Student: The target is a CC_3452 family protein from Sphingomonadales: MEESFMLRAATLSLAFVAAPTFAQSYYHAEPEVQPAQARFLVRENIWRCDSRACQSARTAARPAIVCQTLVREVGRLRSFSVEGRAFAAEELESCNMRARQN

The starting nanobody, numbered sequentially along its chain, is: EVQLVESGGGLVQPGGSLRLSCAASGFTFSIYAMAWFRQAPGKEREGVSGIIIVFGDTYYADSVKGRFTISSDNAKNTVYLQMNSLRPEDTAVYYCARLVRAVVGELDPKYVDYWGKGTLVTVSS

Folding the sequences together gives this model.
Amino acid sequence: MEESFMLRAATLSLAFVAAPTFAQSYYHAEPEVQPAQARFLVRENIWRCDSRACQSARTAARPAIVCQTLVREVGRLRSFSVEGRAFAAEELESCNMRARQN
Amino acid sequence: EVQLVESGGGLVQPGGSLRLSCAASGFTFSIYAMAWFRQAPGKEREGVSGIIIVFGDTYYADSVKGRFTISSDNAKNTVYLQMNSLRPEDTAVYYCARLVRAVVGELDPKYVDYWGKGTLVTVSS
Repeated sequence: MEESFMLRAATLSLAFVAAPTFAQSYYHAEPEVQPAQARFLVRENIWRCDSRACQSARTAARPAIVCQTLVREVGRLRSFSVEGRAFAAEELESCNMRARQN
Repeated sequence: EVQLVESGGGLVQPGGSLRLSCAASGFTFSIYAMAWFRQAPGKEREGVSGIIIVFGDTYYADSVKGRFTISSDNAKNTVYLQMNSLRPEDTAVYYCARLVRAVVGELDPKYVDYWGKGTLVTVSS
């Protein structure tokens, strides 16, 4: 059924995609402004966002780099956590400064 | 080593169809986004379509919406571009690309870190 014209019918490959969501909770971020796009890729990080927070799985990059690349995409963060451990205020501000730089 | 190998190009009449394939290797396919770009003679390379593999979210340039469909088969590490209702202006070399950034409305070559060698599509009467 996948080769049909205009059909996204196979689109309903189904709802069982939910499992990867739980595996991708290594990073937790709360943007100051809700991101325009709920699901996106920045470098090797796949981000899934809801109205308040974004989550992503662990990747090879160091957490500080992950934070910096995220803020370039979604703007400043109110918080950024690695395995539930939040960045201290200084670490977070250092990350957020990348949102101002071009 | 990352490799992207396109196939499926050829000569087709206006109104016809072609299906391009891009076999990917050398990286963890599911955590990336993939795209098709094209370059007509004397023109800049432009984005055609993109897909975020793990989500299945798809993106299309306005000029191809409704005619082209991007899809993937994760088991085969392969991305497809089904091209229907082809027009002479679709004539170009089509390139498979791996994206380092995939957001709505942004199929820009600067977000590509690996290109395939390209496959030629010619649409002529």

Tutor: All structures and binding effects here are computed predictions rather than measurements.

Student: The first round changes the binder's Ser30 to Tyr, Ile31 to Gln and Ala102 to Leu. What happens?

Tutor: Ser30 has no steady contact, Ile31 grazes the target's Leu41, Glu44 and Ile46, and Ala102 rests on Leu41 with a backbone-to-backbone hydrogen bond. The modelled interface is about as good as before, so the starting design remains the parent sequence. Leu102 keeps that bond. Binder Ile52 gains packing on target Ile46 while binder Tyr32 loses its hydrogen bond to Glu44, perhaps an even trade.

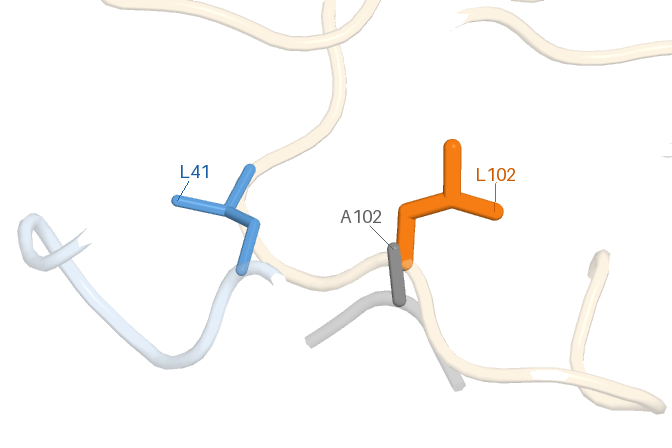
Ala102 to Leu beside target Leu41, with the old side chain gray, the new one orange and target residues blue. Only one of the repeated predictions is pictured each time, with dashes for its possible hydrogen bonds; the text counts only contacts that most of the models share.

Student: What about Ile52 to Leu, Val103 to Pro and Lys110 to Arg?

Tutor: Ile52 and Val103 lightly touch the target around Phe40, while Lys110 has no consistent partner. Together these substitutions are expected to hurt and are dropped. No reliable binding pose emerges. Proline might distort the CDR3 loop beside its backbone bond to target Leu41, but the cause is not isolated.

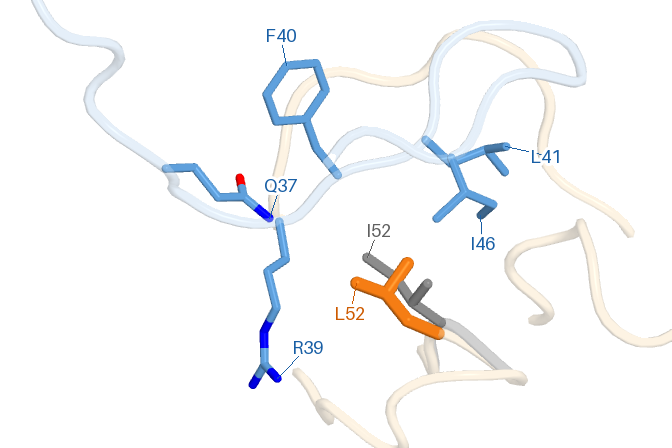
Ile52 to Leu, overlaid on the parent's pose, with target Gln37, Arg39, Phe40, Leu41 and Ile46.

Student: And Ala33 to Gly, Phe55 to Met and Asp57 to Asn?

Tutor: Ala33 brushes the target's Leu41, Phe55 lies against Arg39, Ile46 and Arg48, and Asp57 forms a salt bridge with Arg39. The modelled interface deteriorates, and the parent sequence stays. The binder's placement becomes uncertain, plausibly because CDR2 gives up both an aromatic ring and a negative charge.

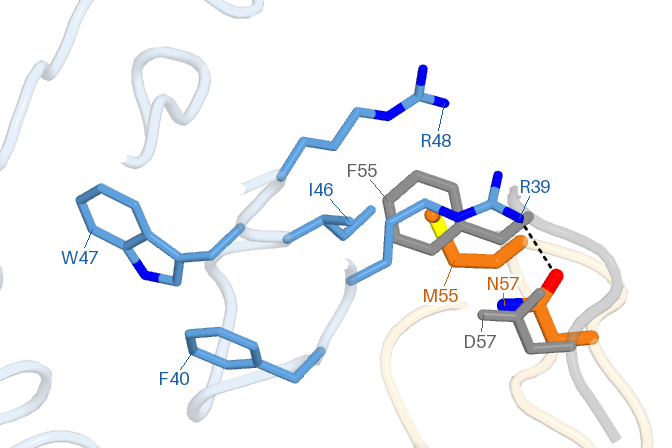
Phe55 to Met and Asp57 to Asn near target Arg39, Ile46 and Arg48.

Student: How do Ser30 to Tyr, Tyr32 to Arg and Val104 to Gly fare?

Tutor: Ser30 lacks a partner, Tyr32 packs against and hydrogen-bonds to target Glu44, and Val104 contacts target Gln37 through packing and a backbone hydrogen bond. The modelled interface improves greatly, making this the new parent sequence. Tyr30 finds no steady contact, Arg32 only skims Arg43 and Glu44, and Gly104 hardly meets Gln37, though binder Val103 now packs on target Phe40. These contacts do not explain so large a gain; glycine may let the loop settle differently.

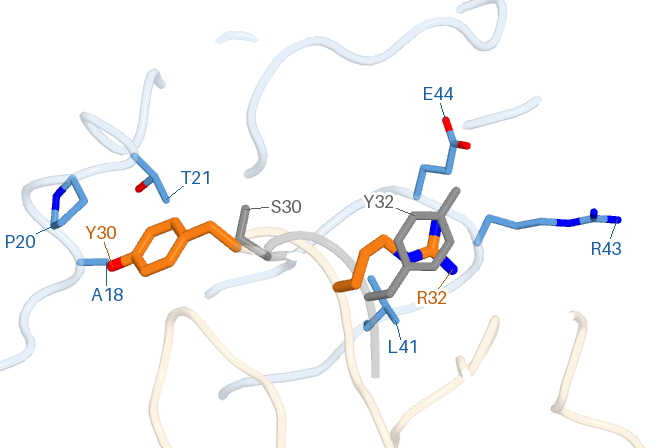
Tyr32 to Arg and Ser30 to Tyr, with target residues including Arg43 and Glu44.

Student: What does Val54 to Ala do alone?

Tutor: Val54 sits against the target's Ile46. The modelled interface is essentially unchanged, and the parent sequence is retained. Alanine scarcely reaches Ile46, suggesting that this hydrophobic contact is dispensable.

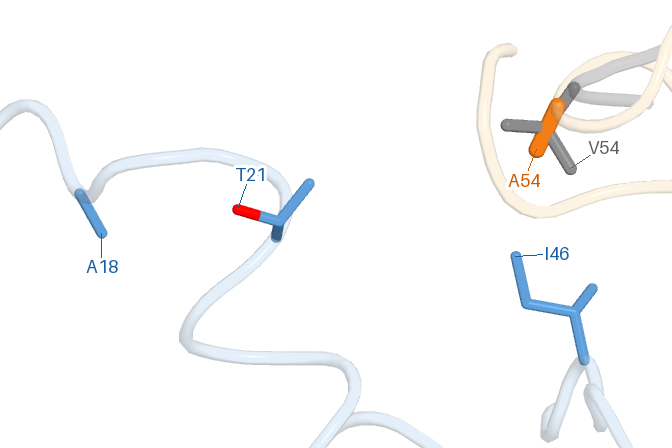
Val54 to Ala beside target Ile46.

Student: Suppose we take Tyr30 to Ser, Ile31 to Arg and Arg32 to Tyr?

Tutor: Tyr30 has no lasting contact, Ile31 grazes target Leu41 and Ile46, and Arg32 grazes Arg43 and Glu44. The set is expected neither to help nor to hurt, so it is not adopted. Tyr32 recovers its contacts with Glu44, and Arg31 makes only glancing ones. Since two of round four's substitutions are reversed at no apparent cost, Gly104 may be the important one, although Arg31 could be compensating.

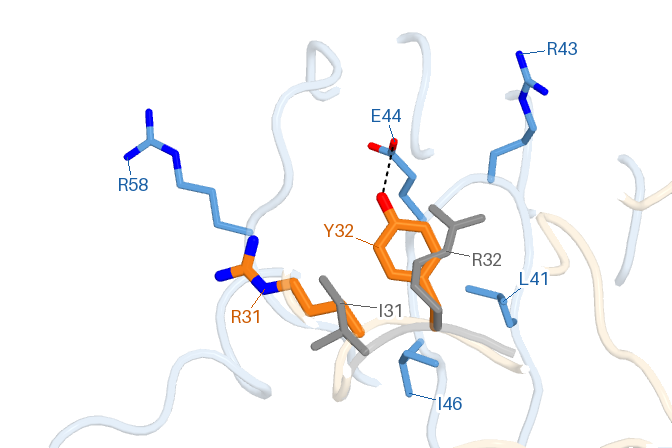
Ile31 to Arg and Arg32 to Tyr near target Glu44, Ile46 and Arg58.

Student: What comes of Tyr30 to Thr, Val54 to Ile and Phe55 to Tyr?

Tutor: Tyr30 is unengaged, Val54 leans on target Ile46, and Phe55 covers Arg39, Ile46 and Arg48. The modelled interface deteriorates, so none is kept. Tyr55 holds the same partners and Ile54 adds target Phe22, while binder Val103 loses its packing on Gln37. Extra bulk in CDR2 might shift the binder, but the contacts give no clear explanation.

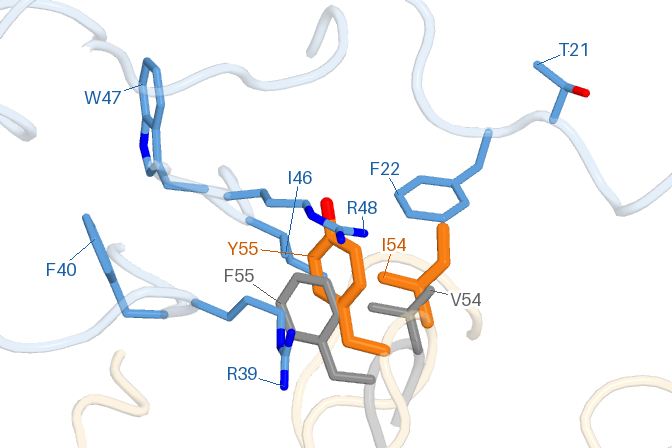
Phe55 to Tyr and Val54 to Ile near target Phe22, Arg39, Ile46 and Arg48.

Student: How about Ile31 to Val, Val54 to Leu and Arg101 to Ala?

Tutor: Ile31 is in slight contact with target Leu41 and Ile46, Val54 packs on Ile46, and Arg101 makes a salt bridge with target Glu73. This combination is expected to hurt badly and is discarded. It yields no dependable pose. Alanine is too short to reach Glu73, a possible cause, though the other substitutions may contribute.

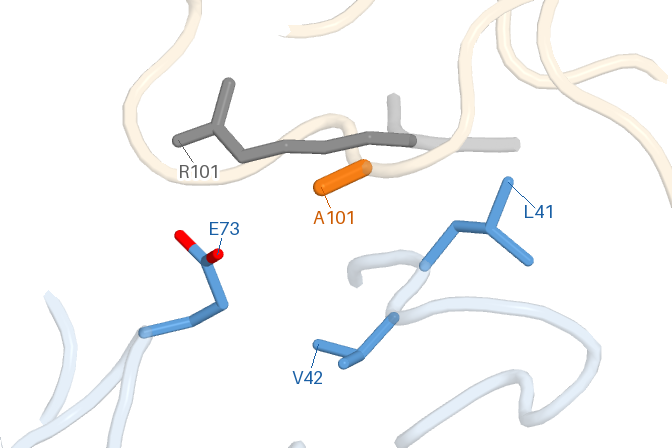
Arg101 to Ala with target Leu41, Val42 and Glu73.

Student: And Asp57 to Asn, Leu99 to Ile and Val103 to Pro?

Tutor: Asp57 pairs with the target's Arg39, Leu99 just reaches Leu41, and Val103 nestles against Gln37, Phe40 and Glu73. The modelled interface deteriorates sharply, leaving the parent sequence in place. The binder has no well-defined position. Asn57 removes a charge and Pro103 restricts the backbone; either could be responsible, and each appears in an earlier unfavorable round.

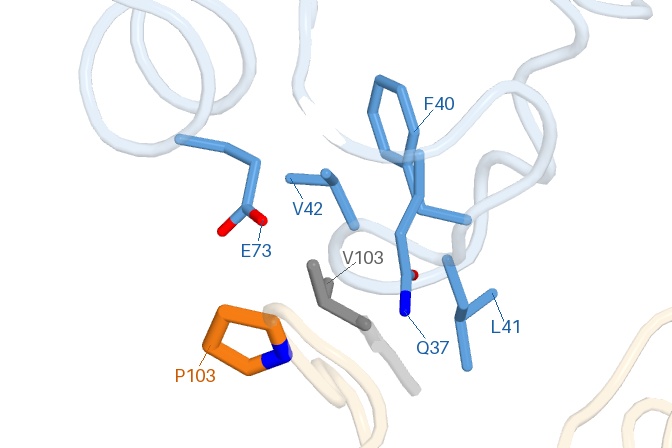
Val103 to Pro near target Gln37, Phe40 and Glu73.

Student: What follows from Asp57 to Tyr, Val100 to Met and Gly104 to Thr?

Tutor: Asp57 supplies the salt bridge to target Arg39, Val100 bonds backbone to backbone with Arg43, and Gly104 brushes Gln37. A large deterioration of the modelled interface rules this set out. With no trustworthy pose, I can only suggest the lost charge pair or reduced loop flexibility at 104.

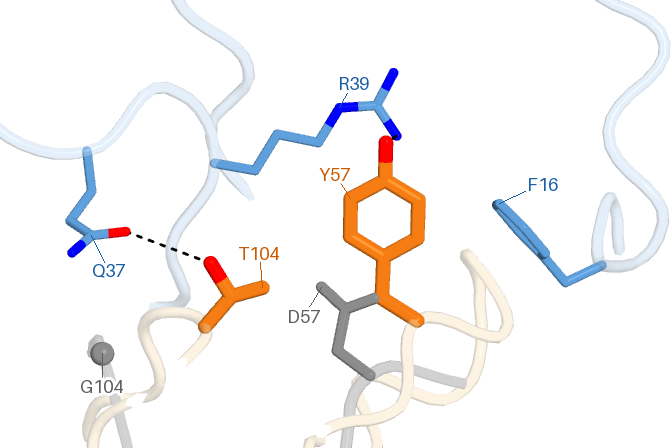
Asp57 to Tyr and Gly104 to Thr with target Phe16, Gln37 and Arg39.

Student: What about Tyr30 to Ser, Val103 to Arg and Gly104 to Val?

Tutor: Tyr30 has no regular partner, Val103 packs against target Gln37, Phe40 and Glu73, and Gly104 lies at the edge of Gln37. These are expected to hurt, and the parent sequence stands. Arg103 forms a salt bridge with Glu73 and Val104 regains its backbone bond to Gln37, but binder residues 52 and 103 both stop packing on Phe40. The new polar bonds may not repay that lost hydrophobic contact.

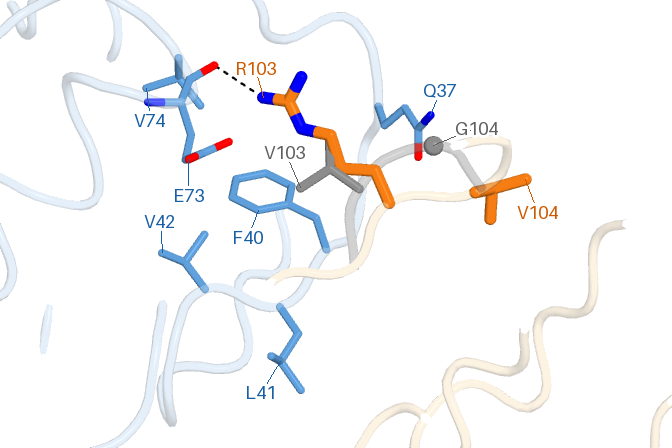
Val103 to Arg and Gly104 to Val near target Gln37, Phe40 and Glu73.

Student: How do Ile31 to Gln, Val54 to Ala and Ala102 to Leu work together?

Tutor: Ile31 skims target Leu41 and Ile46, Val54 rests on Ile46, and Ala102 bonds to Leu41's backbone. The modelled interface improves, and all three enter the parent sequence. Leu102 preserves the bond, and Gln31 extends toward target Ala57 and Arg58. Binder Ala33, Ile52 and Phe55 gain packing on Leu41, Ile46 and Trp47, respectively, suggesting a snugger overall fit. Each substitution appears in an earlier neutral round, so the combination or its context probably matters.

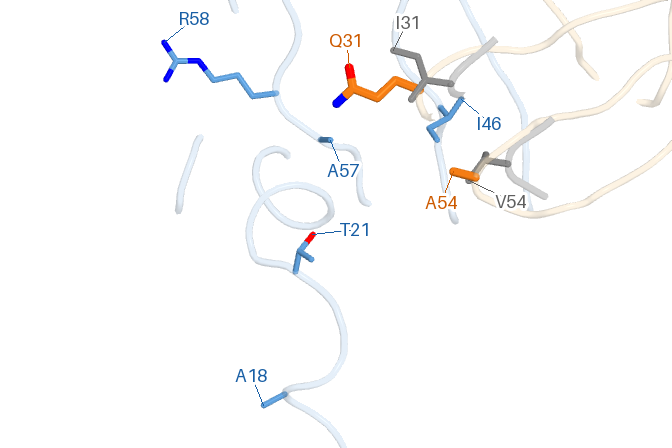
Ile31 to Gln and Val54 to Ala near target Ile46, Ala57 and Arg58.

Student: What happens with Asp57 to Ile, Leu99 to Met and Arg101 to Asp?

Tutor: Asp57 and Arg101 form salt bridges with target Arg39 and Glu73, and Leu99 grazes Leu41. The changes are expected to hurt severely and are not kept. Ile57 still packs on Arg39 but cannot complement its charge. Asp101 hydrogen-bonds to the backbone of target Arg43, yet brings negative charge close to Glu73. Two lost salt bridges and added repulsion are a likely explanation.

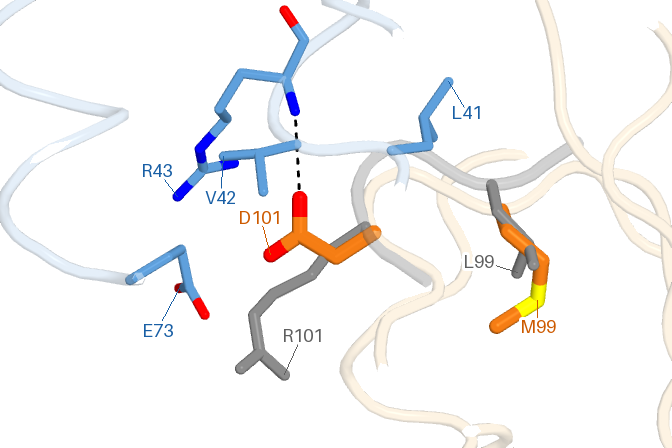
Arg101 to Asp and Leu99 to Met with target Leu41, Val42, Arg43 and Glu73.

Student: And Asp57 to Ala, Leu102 to Phe and Val103 to Leu?

Tutor: Asp57 pairs with target Arg39, Leu102 bonds to Leu41's backbone, and Val103 contacts Gln37, Phe40 and Glu73. The modelled interface deteriorates greatly, so the parent sequence holds. Phe102 retains the backbone bond, but Leu103 no longer packs on Gln37 and Ala57 hardly reaches Arg39. The missing salt bridge is again a suspect, though larger CDR3 side chains may also fit poorly.

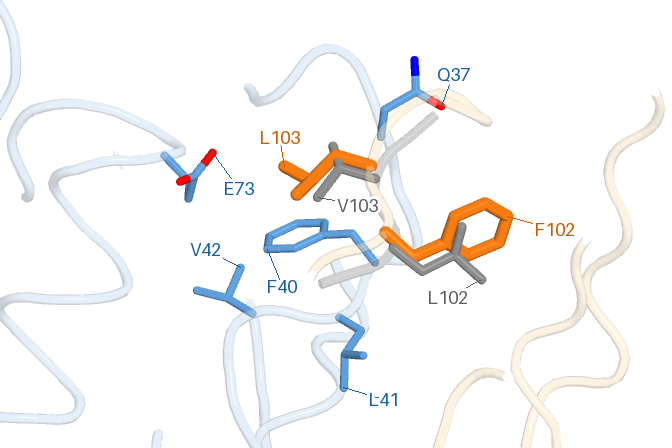
Val103 to Leu and Leu102 to Phe near target Gln37, Phe40, Leu41 and Glu73.

Student: What does Ala33 to Phe do by itself?

Tutor: Ala33's methyl group packs against target Leu41. This substitution is expected to hurt a great deal and is set aside. No convincing pose remains, probably because the space there cannot hold a phenyl ring.

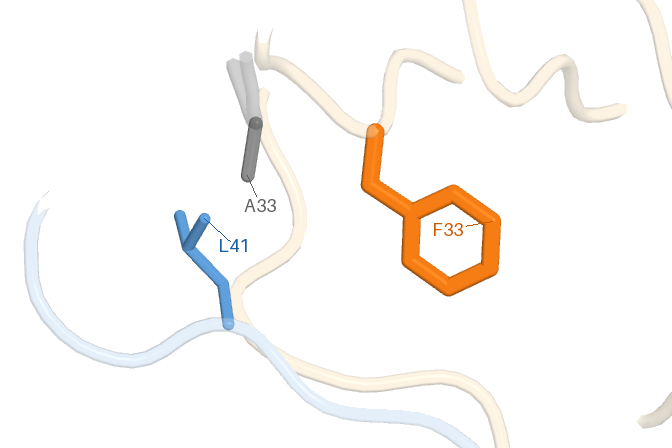
Ala33 to Phe beside target Leu41.

Student: And Arg101 to Tyr?

Tutor: Arg101 holds the salt bridge to target Glu73. The modelled interface improves, and Tyr101 joins the parent sequence. It hydrogen-bonds to Glu73 and packs on both Glu73 and Val42, while binder Phe55 gains contact with target Gln24. Positive charge thus seems unnecessary. Tyrosine offers reach, a hydrogen-bond donor and a broad ring, which the alanine and aspartate side chains lack.

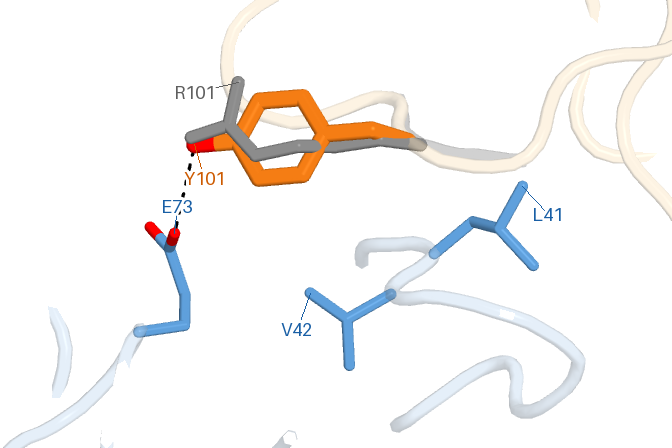
Arg101 to Tyr with target Leu41, Val42 and Glu73.

Student: What about Phe55 to Ser?

Tutor: Phe55 packs against the target's Gln24, Arg39, Ile46, Trp47 and Arg48. The modelled interface deteriorates drastically, and phenylalanine stays. The prediction cannot place the binder with confidence, presumably because small, polar serine leaves that broad patch uncovered.

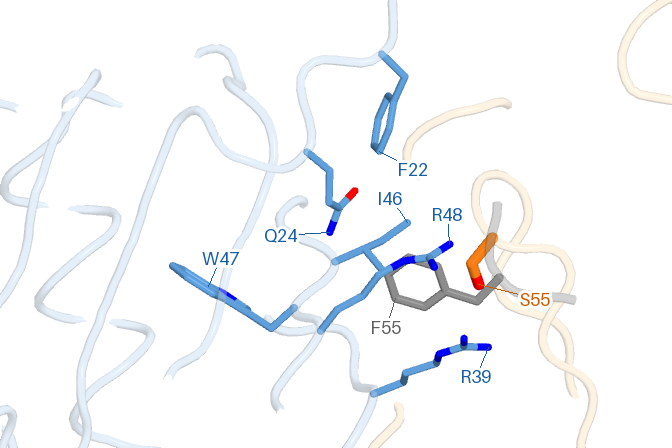
Phe55 to Ser near target Gln24, Arg39, Ile46, Trp47 and Arg48.

Student: Which design is best overall, and what does this target want?

Tutor: The design from round sixteen has a confidently modelled interface, greatly improved over the start. It carries Tyr30, Gln31, Arg32, Ala54, Tyr101, Leu102 and Gly104: EVQLVESGGGLVQPGGSLRLSCAASGFTFYQRAMAWFRQAPGKEREGVSGIIIAFGDTYYADSVKGRFTISSDNAKNTVYLQMNSLRPEDTAVYYCARLVYLVGGELDPKYVDYWGKGTLVTVSS

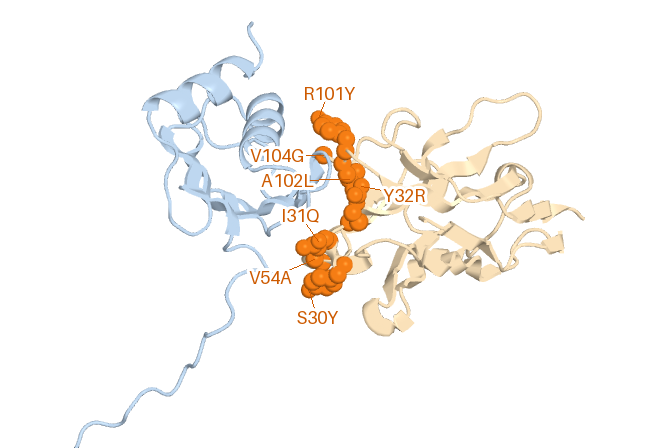
The final complex, with the target pale blue, the binder pale orange and side chains differing from the start as orange spheres.

Tutor: The predictions favor a CDR3 whose backbone at 100 and 102 hydrogen-bonds to target Arg43 and Leu41. Tyrosine at 101 suits Val42 and Glu73, compact valine at 103 fits against Gln37, Phe40 and Glu73, and flexible glycine seems preferable at 104. In CDR2, they favor Ile52 against target Phe40 and Ile46, Phe55 across the patch around Ile46, and negatively charged Asp57 opposite Arg39. In CDR1, small Ala33 fits against target Leu41, and Gln31 hydrogen-bonds to Arg58's backbone.

The clearest things to avoid are a bulky ring at 33 and a small polar residue at 55. Replacing Asp57, putting proline at 103 and placing an acid near target Glu73 also look unfavorable in the predictions, although each appears only alongside other substitutions.